Scientist: The target is a leucine-rich repeat receptor-like kinase (LRR-RLK) from lamiids, possibly just one domain of it: MGLSGNLDVNTLSQLTNLLTISIMNNNFEGPFPNVKKIGGRLRGMFLSNNRFSGELPDDAFAGMKSIRRILMANNEFTGKIPTSLLGIPKLVELQIQNNKFNGTIPAFSQEDFQINVANNRLEGPIPSQLSSQSATSFAG

Our starting design is an 88-residue minibinder: DDELFDRLERQLRRLFLEDPDVRPNAYVIFSLDDDKDVGLDIDEDGNIDVIEIVNGEEKTKRYRAPSDPEARRKTLNRQIKRVIRLLR

Backbone model:
């Protein structure tokens, strides 16, 4: 049994020296936190193994120029994978496996990029830009 | 800014202390831009690790959970304040 309740993103956004926050392995519920307010200095966001739910806005990751790792595996997120992730220049790891995302996989073109979208409700082809990824990243 | 850290302390107190159910295995880590990680980890038995890693050197300290629930809450509150001091 882990932490629950509301994460106050406004307070976190005022920690101008914050590079990474991890709240993995808790019992947080409710919607994806509005992390745009934390700004462009964030290098990592680790939300895996919680009970977050709902859809992410398509612009959920707008302005995140420095983020390298987004780990959101093992939650209950729905809706489409946000296309704002395509605009993250330094993104090298996206883990969203074991959620309820639908729609198609966006054509990520970041260098040295690792993705895992296994065990979701995705459809359509695996983009050719991702042909080097392990097949297990797309299982399910 | 003292007001910022007061708000952050209240958020951690709300997250860690205000649910009457014990929250074993609770976890939060902040990584800062001076190669400093600060956090709080509560294991299944309620023991508290105050996580501090500075330039790769681990300075994490472990505090045993008192058997008395009020003493456990007081101990956890003290360690939340320590985390806030480390974040300043």
């Amino acid at each position: 049994m882990g932490l629950s309740g509301n994460l106050d993103v406004n307070t976190l956004s005022q920690l101008t020296n914050l590079l990474t926050i991890s709240i993995m392995n808790n019992n947080f519920e409710g919607p994806f936190p509005n992390v745009k307010k934390i700004g462009g200095r964030l290098r990592g966001m680790f939300l895996s193994n919680n009970r977050f739910s709902g859809e992410l806005p398509d612009d959920a990751f707008a302005g995140m120029k420095s983020i390298r790792r987004i780990l959101m595996a093992n939650n209950e997120f729905t809706g489409k994978i946000p296309t704002s992730l395509l605009g993250i220049p330094k993104l090298v790891e996206l883990q969203i496996q074991n959620n309820k995302f639908n729609g198609t996989i966006p054509a990520f073109s970041q260098e040295d990029f690792q993705i895992n979208v296994a065990n979701n409700r995705l459809e359509g082809p695996i983009p050719s830009q991702l042909s080097s990824q392990s097949a297990t990243s797309f299982a399910g | 800014d003292d007001e910022l850290f007061d708000r952050l302390e209240r958020q951690l107190r709300r997250l860690f202390l205000e649910d009457p159910d014990v929250r074993p295995n609770a976890y939060v880590i902040f990584s800062l831009d001076d190669d400093k990680d600060v956090g709080l980890d509560i294991d299944e038995d309620g023991n508290i690790d105050v996580i501090e890693i500075v330039n790769g050197e681990e300075k994490t300290k472990r505090y045993r959970a008192p058997s008395d629930p009020e003493a456990r809450r007081k101990t956890l509150n003290r360690q939340i304040k320590r985390v806030i001091r480390l974040l300043r």

Where does it sit?

Colleague: Its first helix lies against the target's Leu3, Asp8 and the helical stretch around Thr11 and Gln14. Its first strand pairs with the target's backbone from Asn17 to Ser22. All structures here are predictions, and every outcome is computed from them rather than measured. Each mutant is compared with the template, the best design so far.

Scientist: What do R14H and L32N do together? Binder Arg14 hydrogen-bonds to the backbone of target Asn6, and binder Leu32 rests on target Asn17 and Leu18.

Colleague: Predicted affinity is lower, and no reliable pose emerges. Either the shorter histidine or the loss of a greasy side chain could be responsible.

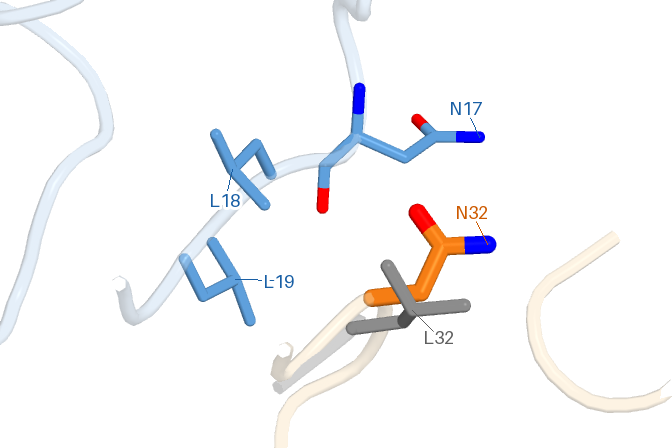
L32N near target Asn17, Leu18 and Leu19, with the old side chain gray, the new one orange and target residues blue. Dashes in these pictures mark polar contacts in a single prediction; some don't hold up in repeat predictions, and the text doesn't count them.

Scientist: And V28N? That strand valine only grazes target Ser22 and Ile23.

Colleague: The modelled interaction gets weaker, with no dependable placement. Valine favors strands and asparagine much less so, which may matter even where contact is light.

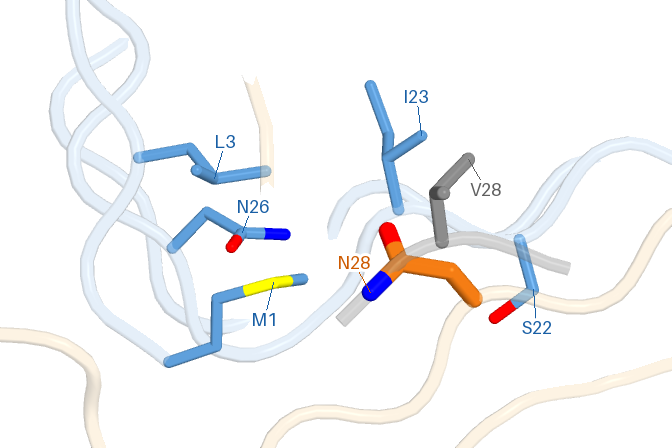
V28N with target Ser22, Ile23 and Asn26.

Scientist: What about L15T with Y27V? Binder Leu15 leans on target Phe28, and binder Tyr27 makes a backbone hydrogen bond to target Asn26.

Colleague: That mutant is a poorer predicted binder, and its docking is uncertain. Threonine may cover the phenylalanine less well, but the two replacements can't be separated.

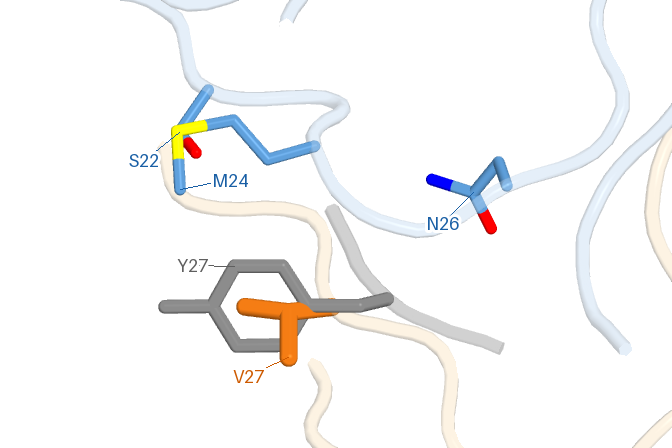
Y27V with target Ser22, Met24 and Asn26.

Scientist: Binder Gln11 lies against target Asp8 and hydrogen-bonds to its backbone. How does Q11K fare?

Colleague: The predicted effect is negative, leaving no trustworthy pose. A nearby aspartate doesn't guarantee a salt bridge, and this spot may be too enclosed for a charge.

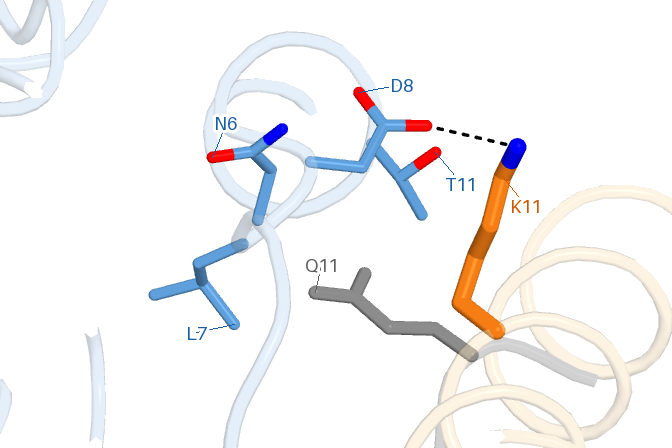
Q11K with target Leu7, Asp8 and Thr11.

Scientist: Take S31L. The serine pairs with the backbone of target Leu19 and Thr20, and touches Thr20.

Colleague: Predicted affinity is higher, so this becomes the template. Leucine keeps those contacts, while binder Pro24 now meets target Met1, and binder Tyr27 gains hydrogen bonds to target Met24 and Asn25. The larger side chain may cover the threonine better and steady the strand.

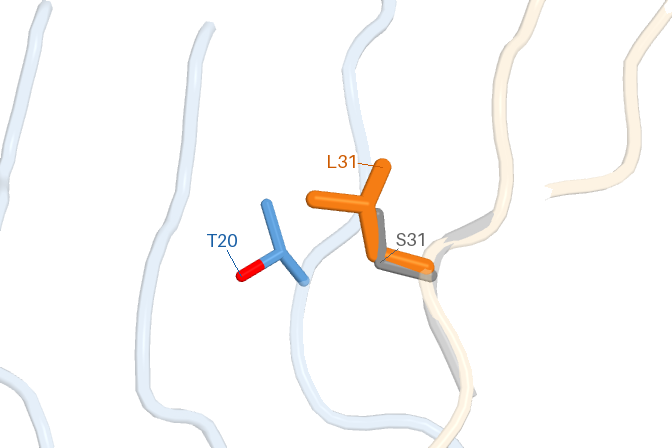
S31L beside target Thr20.

Scientist: How about I29Y, where the isoleucine pairs backbone to backbone with target Ser22?

Colleague: It is inferior by the score. The pairing survives, but binder Leu15 loses target Leu3, and binder Arg23 loses target Met1 and Gly2. Perhaps the bulky ring shifts the binder.

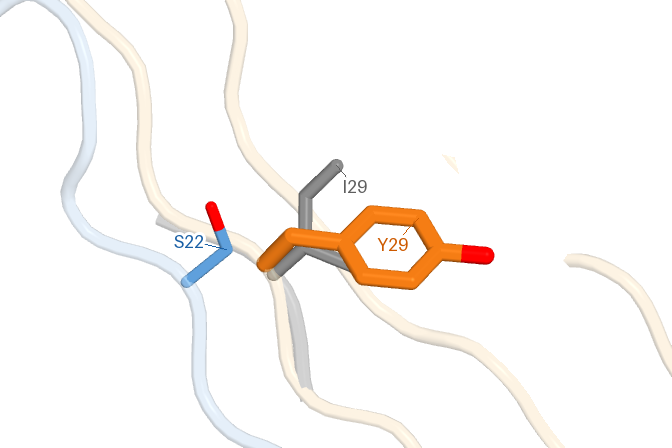
I29Y beside target Ser22.

Scientist: Binder Ala26 nestles against target Gly2 and Leu3. What happens with A26P?

Colleague: The modelled interaction gets much weaker, and the pose is unresolved. Proline lacks a backbone NH and restricts the chain, so it probably distorts the start of the strand.

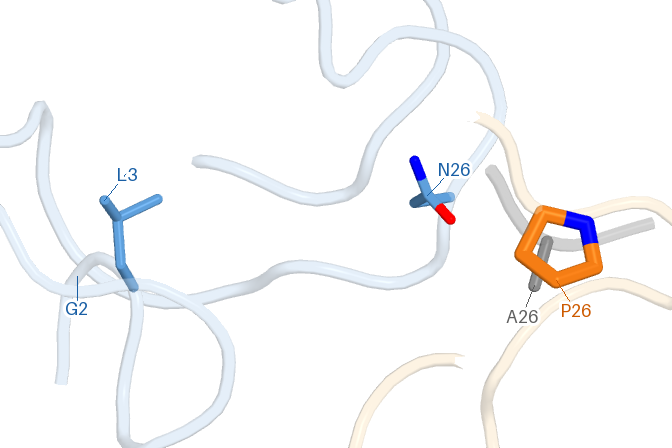
A26P with target Gly2, Leu3 and Asn26.

Scientist: And Y27R with V28N? In this template, Tyr27 touches target Met24 and Asn25 and hydrogen-bonds to both and to Asn26. Binder Val28 contacts target Ile21 and Ile23.

Colleague: This is a far poorer predicted binder, with no convincing pose. V28N was unfavorable alone and puts a polar group against two isoleucines, so arginine's share is unknown.

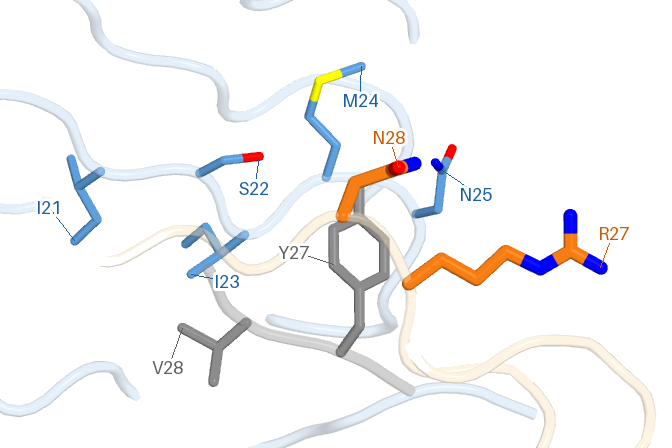
Y27R and V28N with target Ile21, Ile23, Met24 and Asn25.

Scientist: Suppose we combine L31S and D33G. Binder Leu31 sits on target Thr20, while binder Asp33 pairs with the backbone of target Asn17 and touches Asn17 and Leu19.

Colleague: Predicted affinity drops. The backbone bonds hold, but glycine gives up the packing, and contacts with target Met1 and Met24 are lost elsewhere. Undoing the helpful leucine and loosening the strand could both contribute.

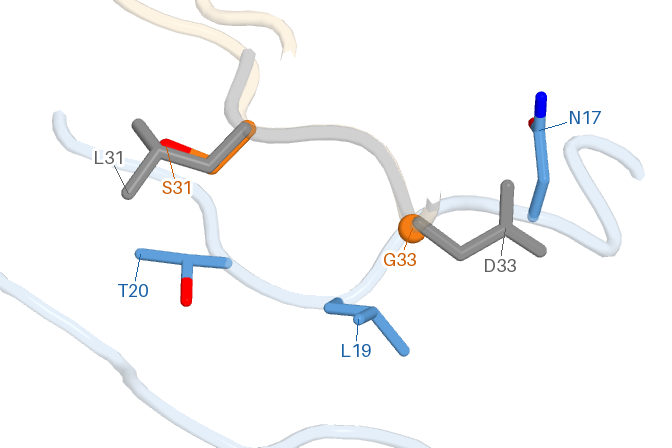
L31S and D33G with target Asn17, Leu19 and Thr20.

Scientist: What does Q11R do to the glutamine's spot against target Asp8?

Colleague: The predicted effect is strongly negative, and the binder has no reliable placement. As with lysine, I suspect a long, charged side chain is hard to accommodate here.

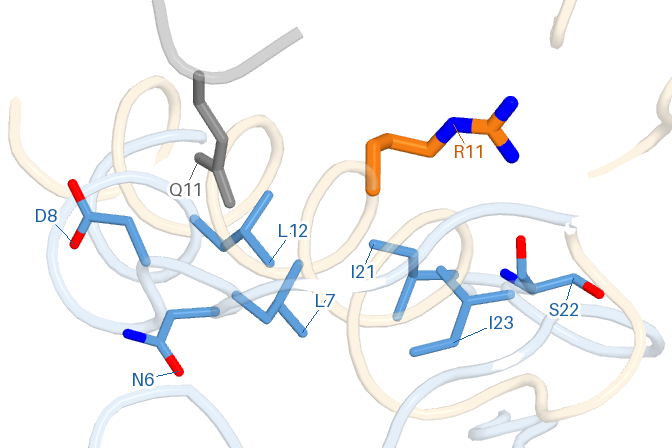
Q11R laid onto the template's pose, with target Leu7, Asp8, Leu12 and Ile21.

Scientist: Binder Phe16 rests on target Leu3. What about F16Y?

Colleague: It is far inferior by the score, with no credible pose. The only addition is a hydroxyl, which may be buried without a hydrogen-bond partner.

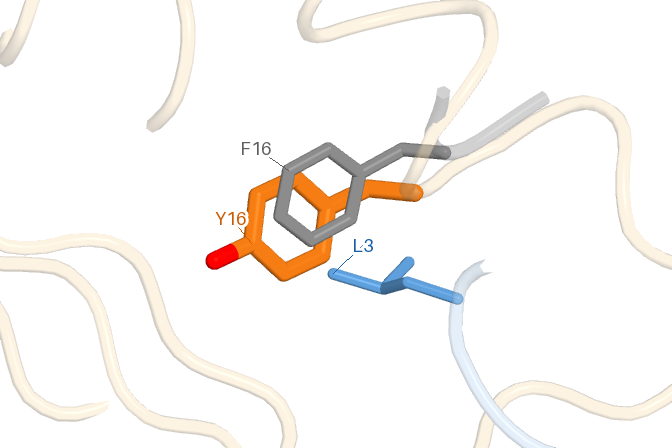
F16Y beside target Leu3.

Scientist: And R14E? In the current template, that arginine just brushes target Asn6 and Asp8.

Colleague: The modelled interaction weakens. Glutamate makes no lasting target contact, and binder Leu15 loses target Leu3. Repulsion from the target's Asp8 is plausible.

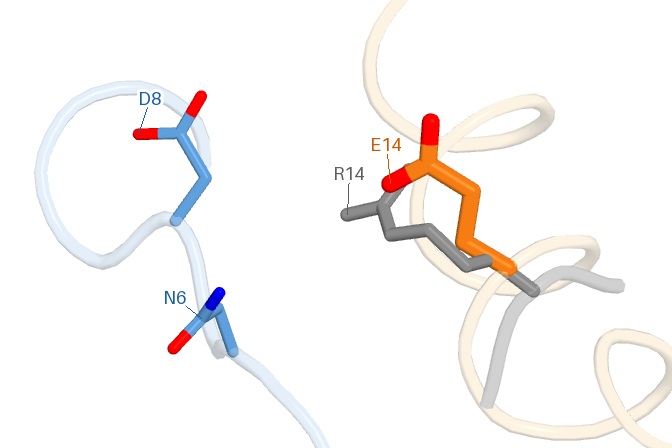
R14E with target Asn6 and Asp8.

Scientist: Binder Leu15 contacts both Leu3 and Phe28 of the target. How does L15D come out?

Colleague: Predicted affinity is much lower, and no clear pose forms. Burying a carboxylate against two hydrophobic residues is probably costly.

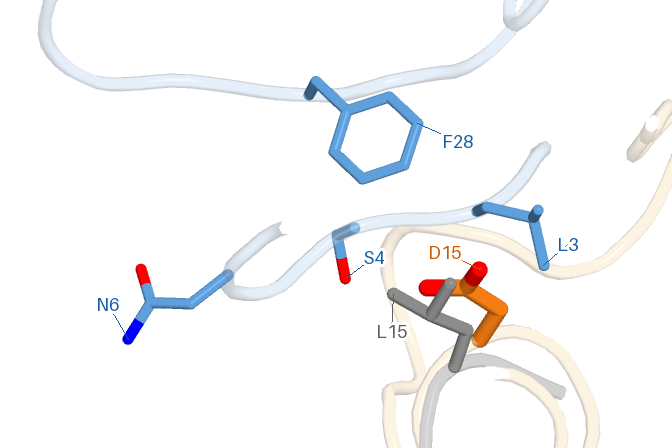
L15D laid onto the template's pose, with target Leu3 and Phe28.

Scientist: What of L4I, where the leucine touches target Thr11 and Gln14?

Colleague: It makes a poorer predicted binder. Isoleucine keeps the target's Gln14 but loses Thr11, perhaps because branching nearer the backbone changes its reach.

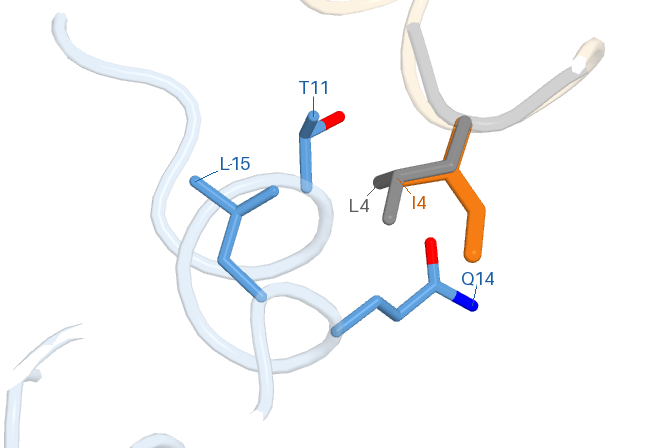
L4I with target Thr11, Gln14 and Leu15.

Scientist: Consider P24L with N25L. Binder Pro24 lies on target Met1 and shares a backbone bond with Gly2. Binder Asn25 skims target Met1, Gly2, Asn25 and Asn26.

Colleague: The predicted effect is sharply negative, and the docking becomes uncertain. Proline and asparagine both suit turns, so either loss might reshape the approach to the strand.

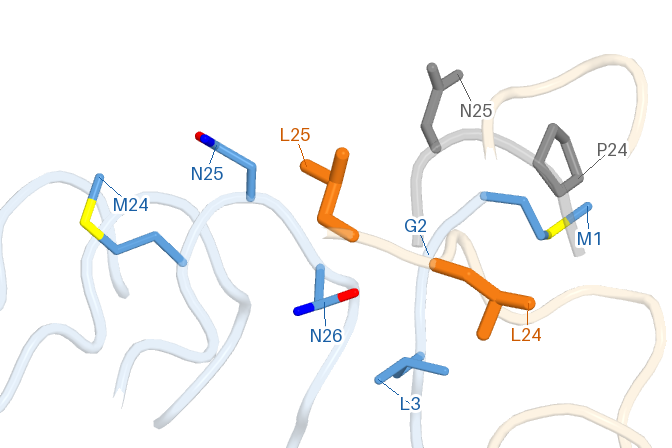
P24L and N25L laid onto the template's pose, with target Met1, Gly2, Asn25 and Asn26.

Scientist: And N25G alone, at that lightly touching asparagine?

Colleague: The mutant is inferior by the score. Glycine still skims the target, and binder Phe30 even gains target Ile21, so the contacts don't explain the decline.

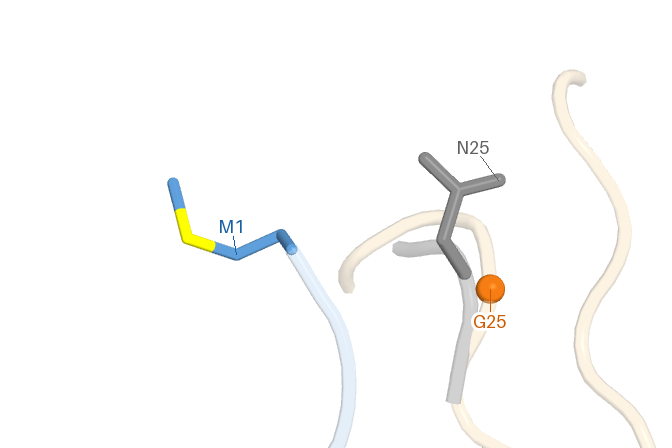
N25G near target Met1.

Scientist: How does Y27N do, given the tyrosine's contacts with target Met24, Asn25 and Asn26?

Colleague: The modelled interaction gets much stronger, and this is the new template. Asparagine keeps the hydrogen bonds to the target's Met24 backbone and Asn26, but drops the ring's packing and the Asn25 bond. Target Ile21 now meets binder Phe30 instead of Val28. A compact polar side chain may let the strand settle better, though the contacts alone don't account for so large a gain.

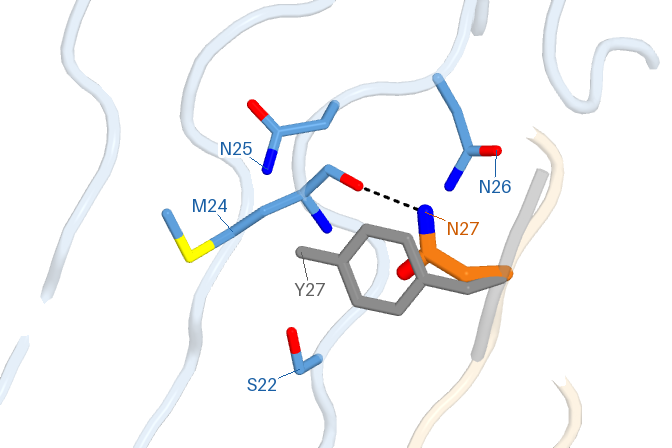
Y27N with target Met24, Asn25 and Asn26.

Scientist: What about Q11M with D34E? Binder Gln11 still bonds to the backbone of target Asp8, and binder Asp34, in a loop, has no persistent target contact.

Colleague: That is a better predicted binder, and both replacements join the template. Methionine trades the hydrogen bond for packing against target Leu7, Asp8 and Leu12. Binder Arg7 gains target Thr11, while binder Phe30 loses target Ile21. Glu34 stays clear of the target, so an uncharged side chain reaching the leucines is the likelier explanation, although neither replacement is tested alone.

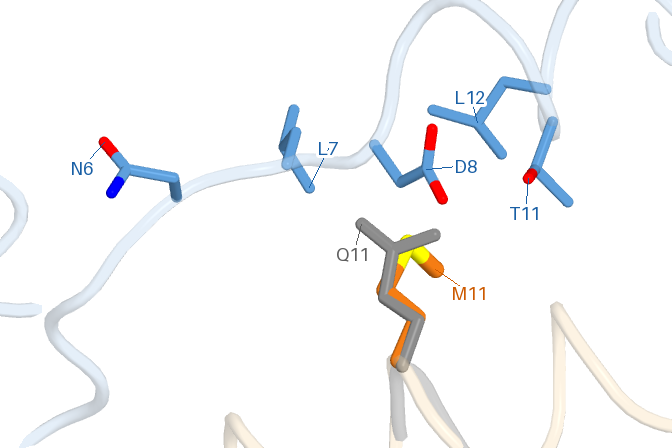
Q11M with target Leu7, Asp8 and Leu12.

Scientist: And F16N with I29L? Binder Phe16 contacts target Leu3, and binder Ile29 pairs with target Ser22.

Colleague: Predicted affinity falls steeply, with no dependable pose. Losing the hydrophobic ring could explain it, but leucine's lower strand preference may contribute too.

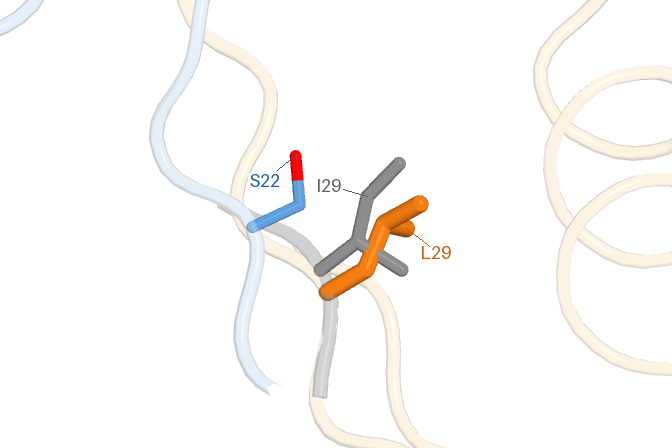
I29L beside target Ser22.

Scientist: Which design comes out best overall?

Colleague: The one carrying Q11M, Y27N, S31L and D34E. It is far superior to the start by the score, and its interface is confidently predicted: DDELFDRLERMLRRLFLEDPDVRPNANVIFLLDEDKDVGLDIDEDGNIDVIEIVNGEEKTKRYRAPSDPEARRKTLNRQIKRVIRLLR

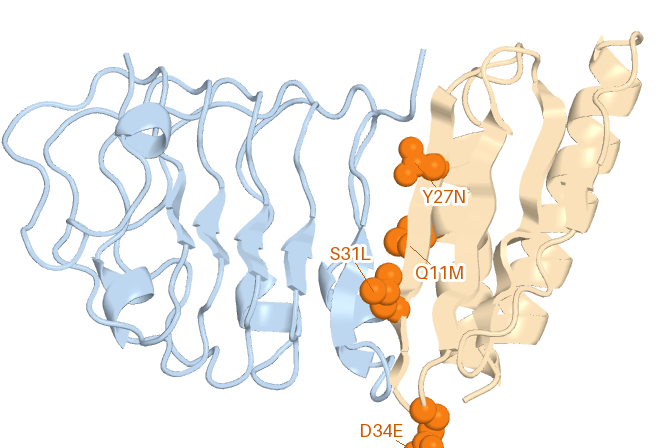
The final complex, with the target pale blue, the binder pale orange and side chains that differ from the start as orange spheres.

Scientist: So what does this target want from a binder?

Colleague: The predictions favor a hydrophobic helix face beside a paired strand. On the binder's helix, that means leucine at 4 against target Thr11 and Gln14, methionine at 11 reaching target Leu7 and Leu12, and Leu15 and Phe16 covering target Leu3. Binder Phe5 and Leu8 rest on target Leu15, and binder Arg7 adds hydrogen bonds.

Binder positions 29, 31 and 33 supply the backbone pairing, with isoleucine favored at 29 and leucine at 31. Between and beside them, Val28, Phe30 and Leu32 meet the target's Ile23 and Leu18. The strand's start does best with alanine at 26 and asparagine at 27.

The predictions argue against positive charge at binder position 11, negative charge at 14 or 15, tyrosine at 16 or 29, proline at 26 and asparagine at 28. They also favor leaving the binder's Pro24 and Asn25 as they are.